# Shaping a helical minibinder against a DUF448 protein

The target is a bacterial DUF448 domain-containing protein, and the sequence used here may be a single domain of it.

Target sequence: MLATAAKPLKKRSTGPLRTCLACHAKKAKNDLCRFAVTREGVLVLDKAYRLDGRGAYACLDSACIQRLLRNTKKLHKAFRRQNLKVSEDLHAIFRSGE

The binder is an 86-residue minibinder with three helices.

Starting sequence: DQSIKVFLIMYRKNLKKYYKKLKKKYKNNKKGKKLLKQVKKLLKFAKKLLDIIEKDEEYDEEELEEQFDNFQEKFRKFVRAFRALA

Computed backbone of the complex, before any changes:
């Protein structure tokens, strides 16, 4: 038995980490969804990581995404905005059929 | 593009719930029948995009992003129409 080494049990992160605002896990950016706010104050999915400004991140997991999108206080704090709207396509995901 | 996949899965799940409700509660409603057609089209659209992503072949990432934007726009219009009915 060889802690040999063919299979590293523990890796150092080699890239920048971001924190999921829903579960607080720290992951590489590529393992997270990025949300950004447009100039009009609308929260959108930044699917190509191209929007300027602050980002909020969640795990690539429906539970974390929905928890973050429902938490308006946390979103307001993360983006430092009082009047933040969630885009309707995102809003519909966490309002599930209602 | 990992985000697009996750969101398409979430949108499909959501659309299946709308389909079930429309079919049960609004099947005899004129607007409900129209929305049933729209949700079926959206389900096919999301499935098509998911199939592209999940194939072991290259695809045009900019085209996929544009198609996802189109999907999101149609989804928003559907949700607005559904809320007006319900």
């Amino acid at each position: 038995m060889l802690a040999t080494a063919a299979k590293p049990l523990k890796k150092r992160s080699t890239g920048p980490l971001r924190t999921c605002l829903a579960c607080h896990a720290k992951k590489a950016k590529n393992d997270l969804c990025r949300f950004a706010v447009t100039r009009e104050g609308v929260l959108v999915l930044d699917k190509a990581y191209r929007l300027d400004g602050r980002g909020a991140y969640a795990c690539l997991d429906s539970a974390c995404i929905q928890r973050l999108l429902r938490n308006t206080k946390k979103l307001h704090k993360a983006f430092r905005r009082q009047n933040l709207k969630v885009s309707e396509d995102l809003h519909a995901i966490f309002r599930s059929g209602e | 593009d990992q985000s697009i996949k996750v969101f398409l899965i979430m949108y499909r799940k959501n659309l299946k719930k709308y389909y079930k409700k429309l079919k049960k509660k609004y099947k005899n409603n004129k607007k409900g029948k129209k929305l049933l057609k729209q949700v079926k089209k959206l389900l096919k659209f999301a499935k098509k995009l998911l199939d592209i992503i999940e194939k072991d072949e290259e695809y045009d990432e900019e085209e996929l992003e544009e198609q996802f934007d189109n999907f999101q726009e149609k989804f928003r219009k559907f949700v607005r129409a559904f809320r007006a009915l319900a």

The site on the target is a nonpolar patch formed by Phe35, Leu45, Leu60, Ile65, Leu90 and Ile93. Beside it lie a basic loop carrying Lys47 and Arg50 and a helical face carrying acidic Glu88 and Asp89. Binder helices 1 and 3 cover this surface. All the complexes described are computer models, so both structures and binding outcomes are predictions rather than measurements.

## The tip of helix 1 and the rim of the site

The first variant combines Gln2Arg, Tyr18Phe, Lys31Glu and Leu36Ile, and it is predicted to bind far better than the starting design. At the tip of helix 1, Gln2 only rests against target Leu60. Arg2 keeps that contact, forms a salt bridge with target Asp31 and hydrogen-bonds to the backbone of target Asn30. Farther along, the ring at position 18 shifts from target Gly97 to Ala92. The helix 2 swaps, at 31 and 36, make no lasting contact, so helix 1 is the likelier source of the gain. All four swaps carry forward into the current lead.

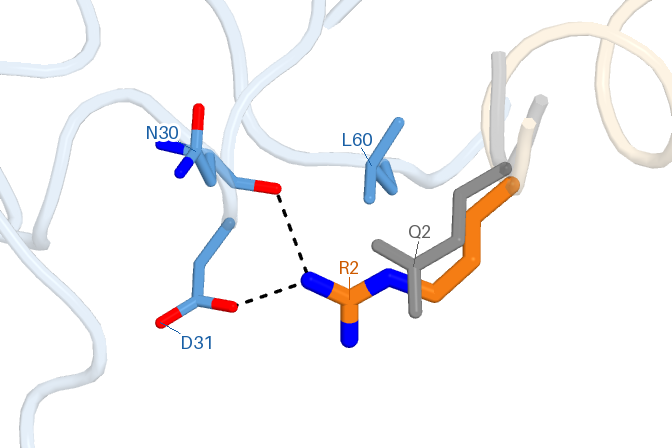
Gln2Arg is shown beside target Asn30, Asp31 and Leu60, with the old side chain gray, the new one orange and target residues blue. Only one of the repeated predictions is pictured each time, with dashes for its possible hydrogen bonds; the description keeps to bonds found in a majority of the models.

Arg2Gln, Lys17Thr, Phe18Met and Arg76Ala together are expected to hurt greatly. The binder can no longer be placed reliably, so only the old contacts offer clues. Arg2 and Arg76, on helix 3, pair with target Asp31 and Asp89 respectively, and removing both charges plausibly costs attraction to these acids.

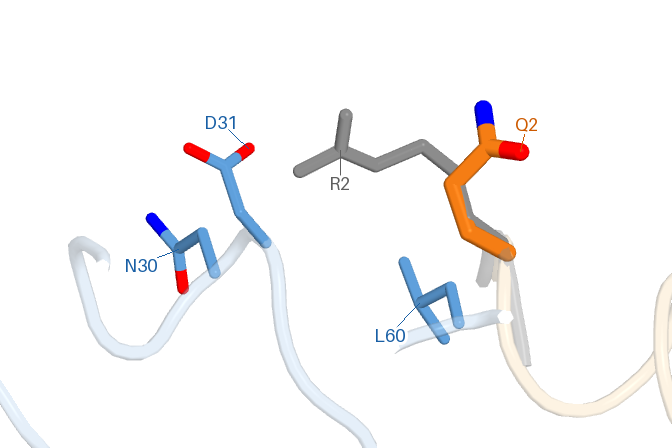
Arg2Gln is shown near target Asn30, Asp31 and Leu60.

With Arg2Gln, Lys17Arg, Gln72Asn and Arg83Met, the modelled interaction gets much weaker. No dependable binding arrangement emerges. The variant removes the arginine that pairs with target Asp31, along with helix 3's hydrogen bond from Arg83 to target His91. Arg2Gln is common to this variant and the previous one, which makes it a suspect, although it is never tested alone.

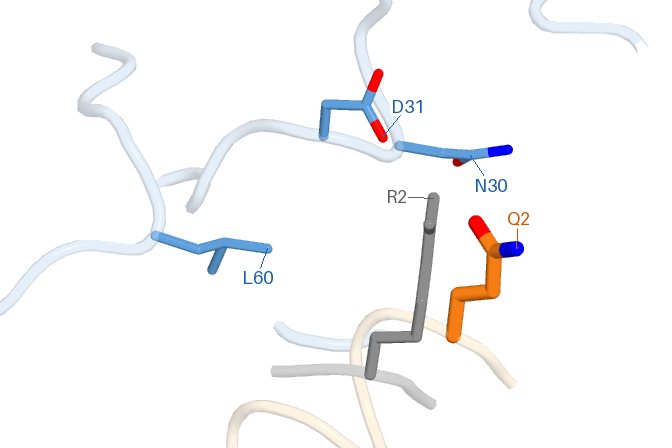
Target Asn30, Asp31 and Leu60 surround the Arg2Gln swap.

## Along the target's acidic helix

A variant carrying Arg12Tyr, Asn14Glu and Phe75Met is predicted to bind better. On helix 1, position 12 stays clear of the target, while position 14 trades a hydrogen bond to the backbone of target Ala92 for glancing contacts. On helix 3, Met75 retains the old ring's contact with target Asp89 but not with Ala92. These contacts do not explain the gain. The three swaps join the current lead.

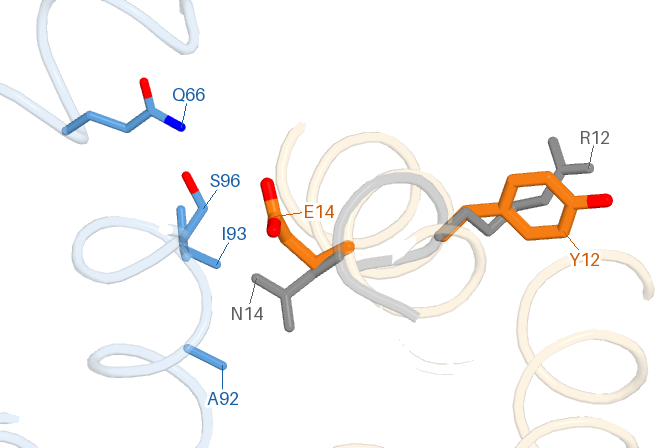
Asn14Glu and Arg12Tyr are shown with target Gln66, Ala92, Ile93 and Ser96.

Adding Ile53Leu, Glu66Arg, Val79Met and Ala86Gln is computed to be favorable. Of these positions, only 79, on helix 3, steadily touches the target. Valine reaches target Glu88, whereas the longer, flexible methionine also lies against His91 and Ala92, which may account for the gain. The salt bridge to target Glu88 also passes from binder Arg80 to Arg83. This variant becomes the current lead.

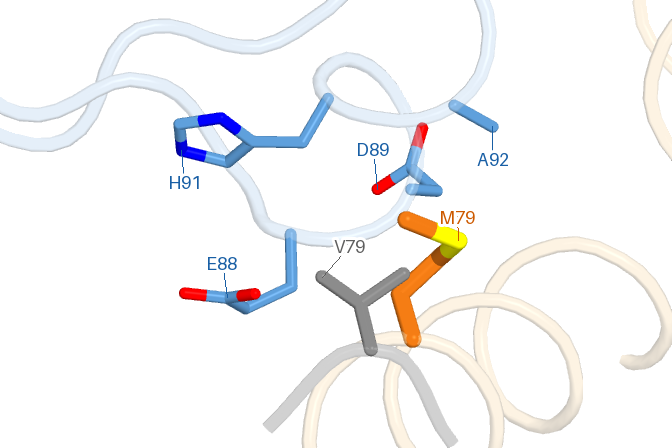
Val79Met is shown opposite target Glu88, Asp89, His91 and Ala92.

The combination of Lys55Asn, Glu58Gly and Gln72Leu is predicted to bind far worse, and the current lead stands. The variant's placement is uncertain. In the lead, Gln72 on helix 3 hydrogen-bonds to target Asp89, which leucine cannot do. The other swaps lie in a loop away from the interface, but could affect the binder's fold.

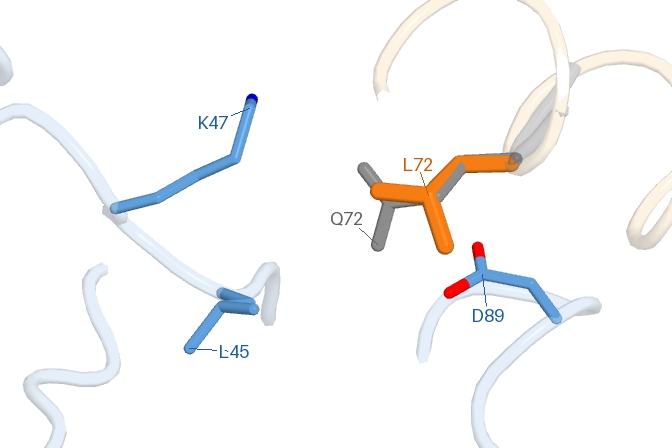
Gln72Leu, overlaid on the earlier design's pose, is shown with target Leu45, Lys47 and Asp89.

Tyr11Ala, Lys24Arg, Glu65Asp and Arg80Lys are computed to be strongly unfavorable as a set. The model gives no trustworthy complex. In the lead, Tyr11 on helix 1 lays its ring against target Ile93 and Asp89 and hydrogen-bonds to the latter. Alanine has neither ring nor hydroxyl, making this swap a likely contributor.

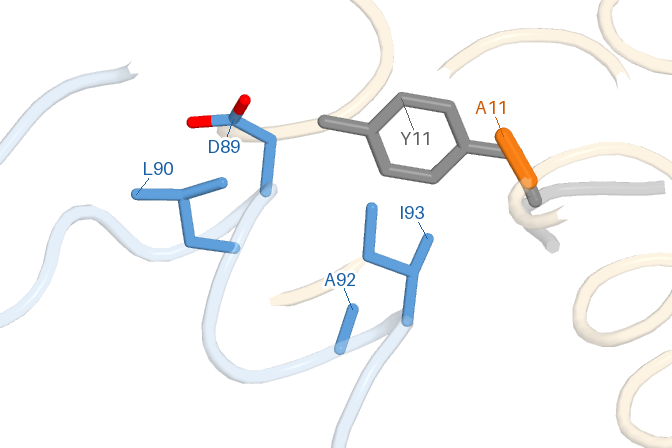
Tyr11Ala is shown with target Asp89, Leu90, Ala92 and Ile93.

The modelled interaction gets weaker with Glu14Gln, Met79Phe and Arg83Asn. In the current lead, Glu14 hydrogen-bonds to target Ser96, and Gln14 bonds to the backbone of target Ala92 instead. Phe79 touches the same residues as methionine. The clearest loss is at 83, where the short asparagine gives up arginine's salt bridge to target Glu88 and hydrogen bond to target His91. Binder Arg80 resumes the salt bridge, apparently without making up the difference.

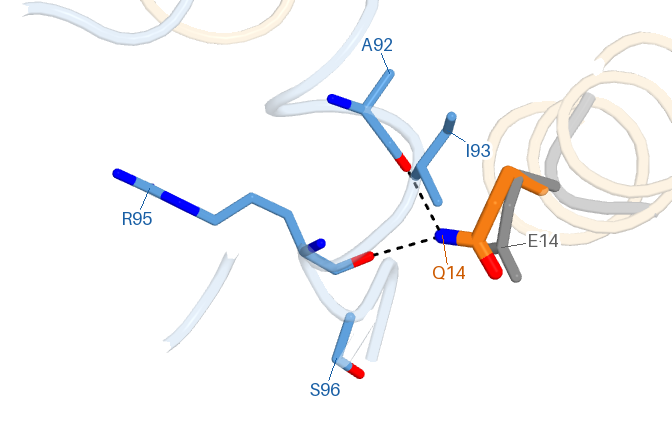
Glu14Gln is shown beside target Ala92, Ile93, Arg95 and Ser96.

## The nonpolar patch and its charged borders

Swapping in Met10Gln, Phe18Ile, Met79Ile and Arg83Met is expected to hurt substantially. Met10 on helix 1 spans target Ser62, Ile65, Gln66 and Ile93, while the polar glutamine touches Ile93 and Phe94. Binder Ile18 and Met83 make no stable contact, and Ile79 falls short of target His91. Thinner coverage of both the patch and the acidic helix is a reasonable explanation.

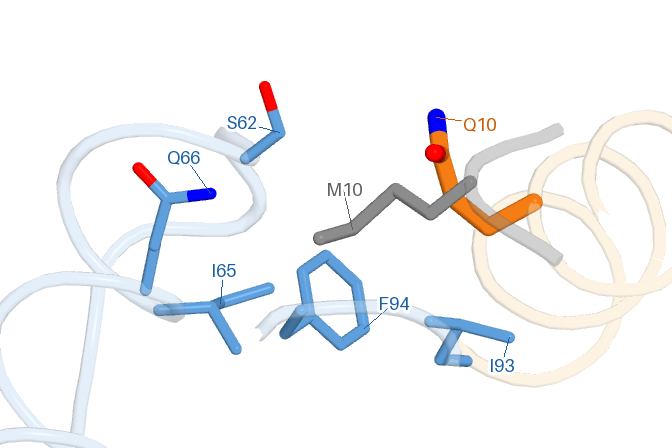
Met10Gln is shown among target Ser62, Ile65, Gln66, Ile93 and Phe94.

A variant with Phe18Leu, Glu65Thr, Asp69Thr and Gln72Ala is predicted to bind much worse. It has no well-defined position on the target. In the lead, helix 3 meets the basic loop through salt bridges from Glu65 to target Arg50 and from Asp69 to target Lys47. Neutral threonines cannot supply these, nor can Ala72 hydrogen-bond to target Asp89, so lost polar pairing probably contributes.

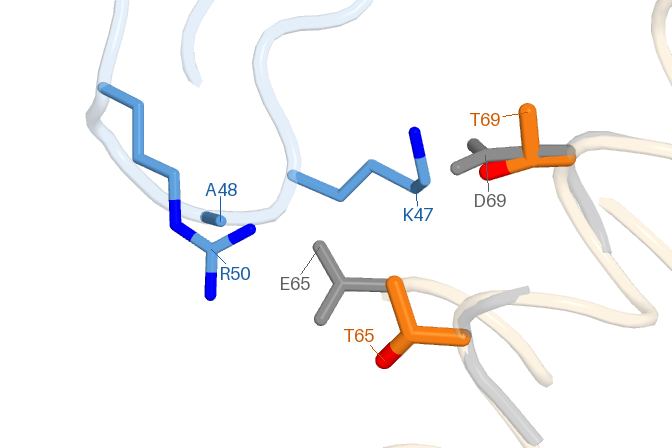
Glu65Thr and Asp69Thr, overlaid on the earlier design's pose, are shown with target Lys47, Ala48 and Arg50.

Arg2Lys, Ser3Ile, Glu65Asp and Arg80Lys leave predicted binding about the same, and the current lead is kept. Lys2 loses the salt bridge to target Asp31, but neighboring Ile3 touches target Leu60 as well as Leu45. Asp65 pairs with target Lys47 in place of Arg50, and Lys80 still meets target Glu88. Gains and losses may cancel, or these charge-preserving swaps may each matter little.

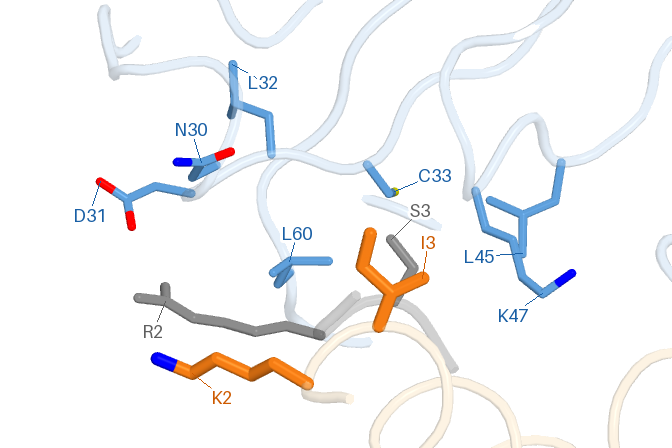
Ser3Ile and Arg2Lys are shown with target residues including Asp31, Leu45, Lys47 and Leu60.

With Met10Leu, Glu65Asp, Phe68His and Met75Phe, the modelled interaction gets far weaker. Branched Leu10 keeps target Ile65 and Ile93 but misses Ser62 and Gln66. On helix 3, the more polar His68 keeps target Lys47 but loses Leu45. Asp65 still forms salt bridges and Phe75 regains target Ala92, so suspicion falls mainly on the packing at 10 and 68.

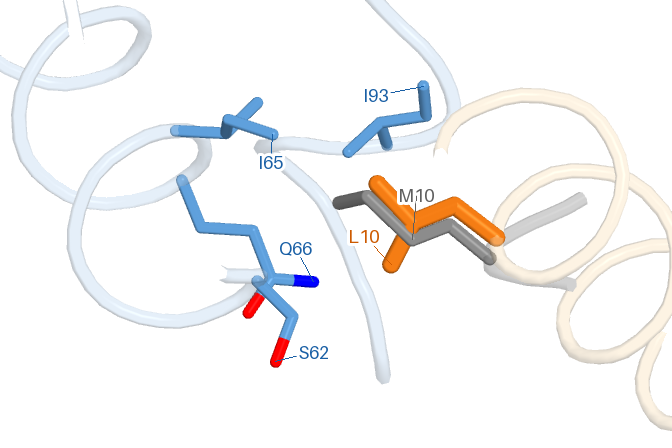
Met10Leu is shown against target Ser62, Ile65, Gln66 and Ile93.

## Where helices 1 and 3 share the site

Asp69Glu, Met75His, Arg76Thr and Arg80Lys, all on helix 3, are computed to be highly unfavorable. The complex is too uncertain to reveal new contacts. In the lead, Met75 and Arg76 both lie against target Asp89, with the arginine forming a salt bridge. Threonine lacks that reach and charge, which may explain part of the loss.

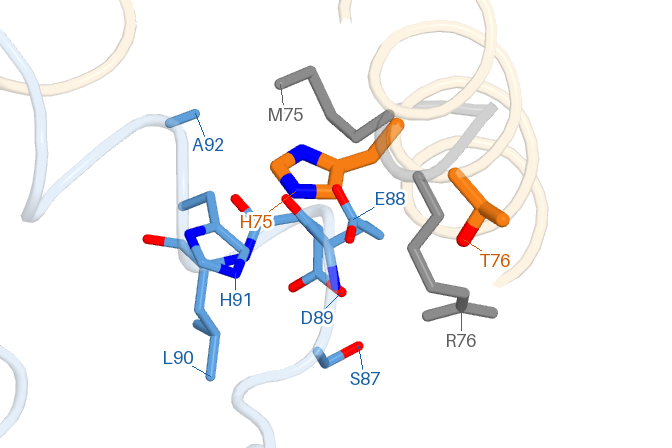
Met75His and Arg76Thr, overlaid on the earlier design's pose, are shown with target Ser87 through Ala92.

The set Arg2Lys, Ser3Lys, Gln72Arg and Arg80Lys is expected to hurt badly. Lys2 loses target Asp31, Lys3 shifts from target Leu45 to Leu60, and Lys80 only grazes target Glu88. Arg72 forms a salt bridge with target Asp89 but also sits near the positive target Lys47. Since the swaps at 2 and 80 are tolerated in an earlier combination, the new charges at 3 and 72 are the likelier causes.

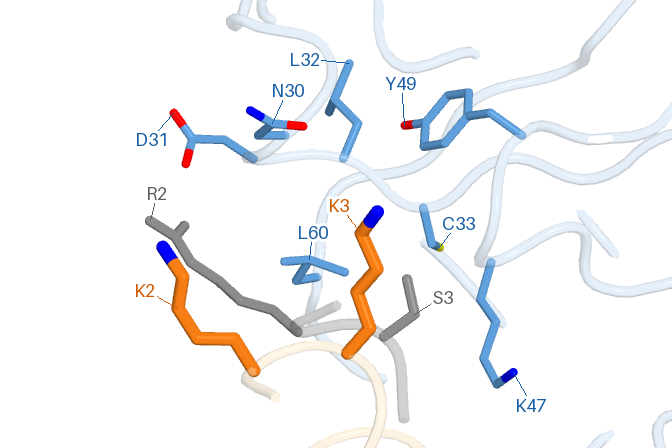
Ser3Lys and Arg2Lys are shown with target residues including Asp31, Lys47, Tyr49 and Leu60.

A variant bearing Val6Tyr, Glu65Lys and Met79Trp is predicted to bind far worse. On helix 1, Tyr6 reaches beyond target Leu60 to Asp61, Ser62 and Ile65, while Trp79 exchanges target His91 for Ser96. Lys65 reverses a charge facing the basic loop and loses the salt bridge to target Arg50. Binder Arg2, Ser3 and Phe7 also lose some packing, suggesting that the added bulk or reversed charge disturbs the fit.

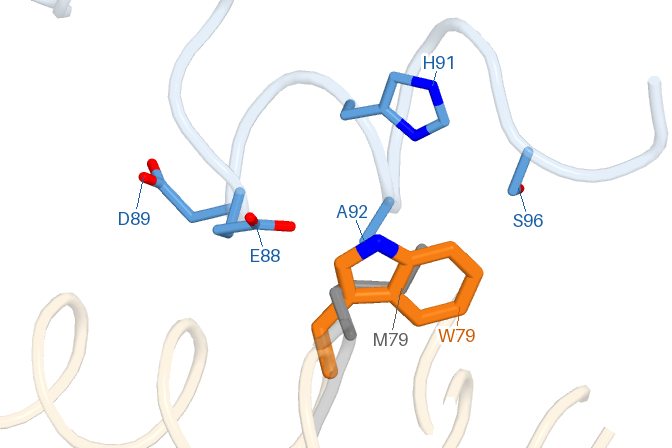
Met79Trp is shown with target Glu88, Asp89, His91, Ala92 and Ser96.

Ser3Thr, Tyr11Ala, Phe45Ile and Arg80Lys make the modelled interaction much weaker. Thr3 adds contact with target Lys47, but Ala11 loses target Asp89 and Lys80 disengages. Binder Phe7 also pulls away from target Cys33, Phe35 and Ile65, so Tyr11 may help to seat that ring. Binder position 45, on helix 2, is outside the interface, though an effect on folding is possible.

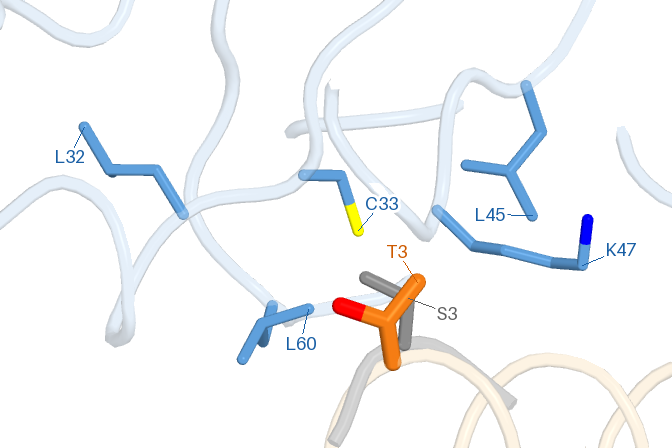
Ser3Thr is shown with target Leu32, Cys33, Leu45, Lys47 and Leu60.

## The whole interface

The best design overall is the fifth variant, which is predicted to bind far better than the start and has a confidently modelled interface. It carries Gln2Arg, Arg12Tyr, Asn14Glu, Tyr18Phe, Lys31Glu, Leu36Ile, Ile53Leu, Glu66Arg, Phe75Met, Val79Met and Ala86Gln.

Final sequence: DRSIKVFLIMYYKELKKFYKKLKKKYKNNKEGKKLIKQVKKLLKFAKKLLDILEKDEEYDEEELERQFDNFQEKMRKFMRAFRALQ

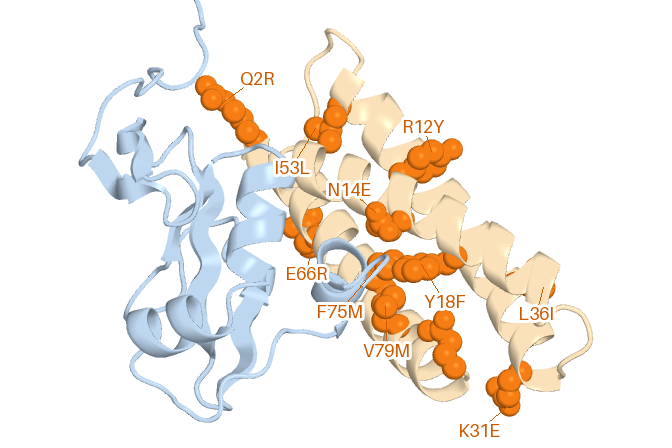
The final complex shows the target in pale blue and the binder in pale orange, with side chains that differ from the start as orange spheres.

Because the swaps always come in groups, preferences at single positions are inferences. On binder helix 1, the predictions favor nonpolar coverage of the patch by Phe7 (never varied) and Met10, a hydrogen-bonding ring at Tyr11, Phe18 against target Ala92, and a positive side chain at 2. On helix 3, they favor acids at 65 and 69 facing the target's basic loop, Phe68 against target Leu45, and flexible Met79 along the acidic helix. That helix is also best matched by a neutral hydrogen-bond donor at binder position 72 and arginines at 76 and 83.

The predictions disfavor combinations that shrink binder Tyr11, replace Met10 or Phe68, add positive charge near the target's basic loop, or strip the charges from binder positions 2, 65, 69, 76 and 83.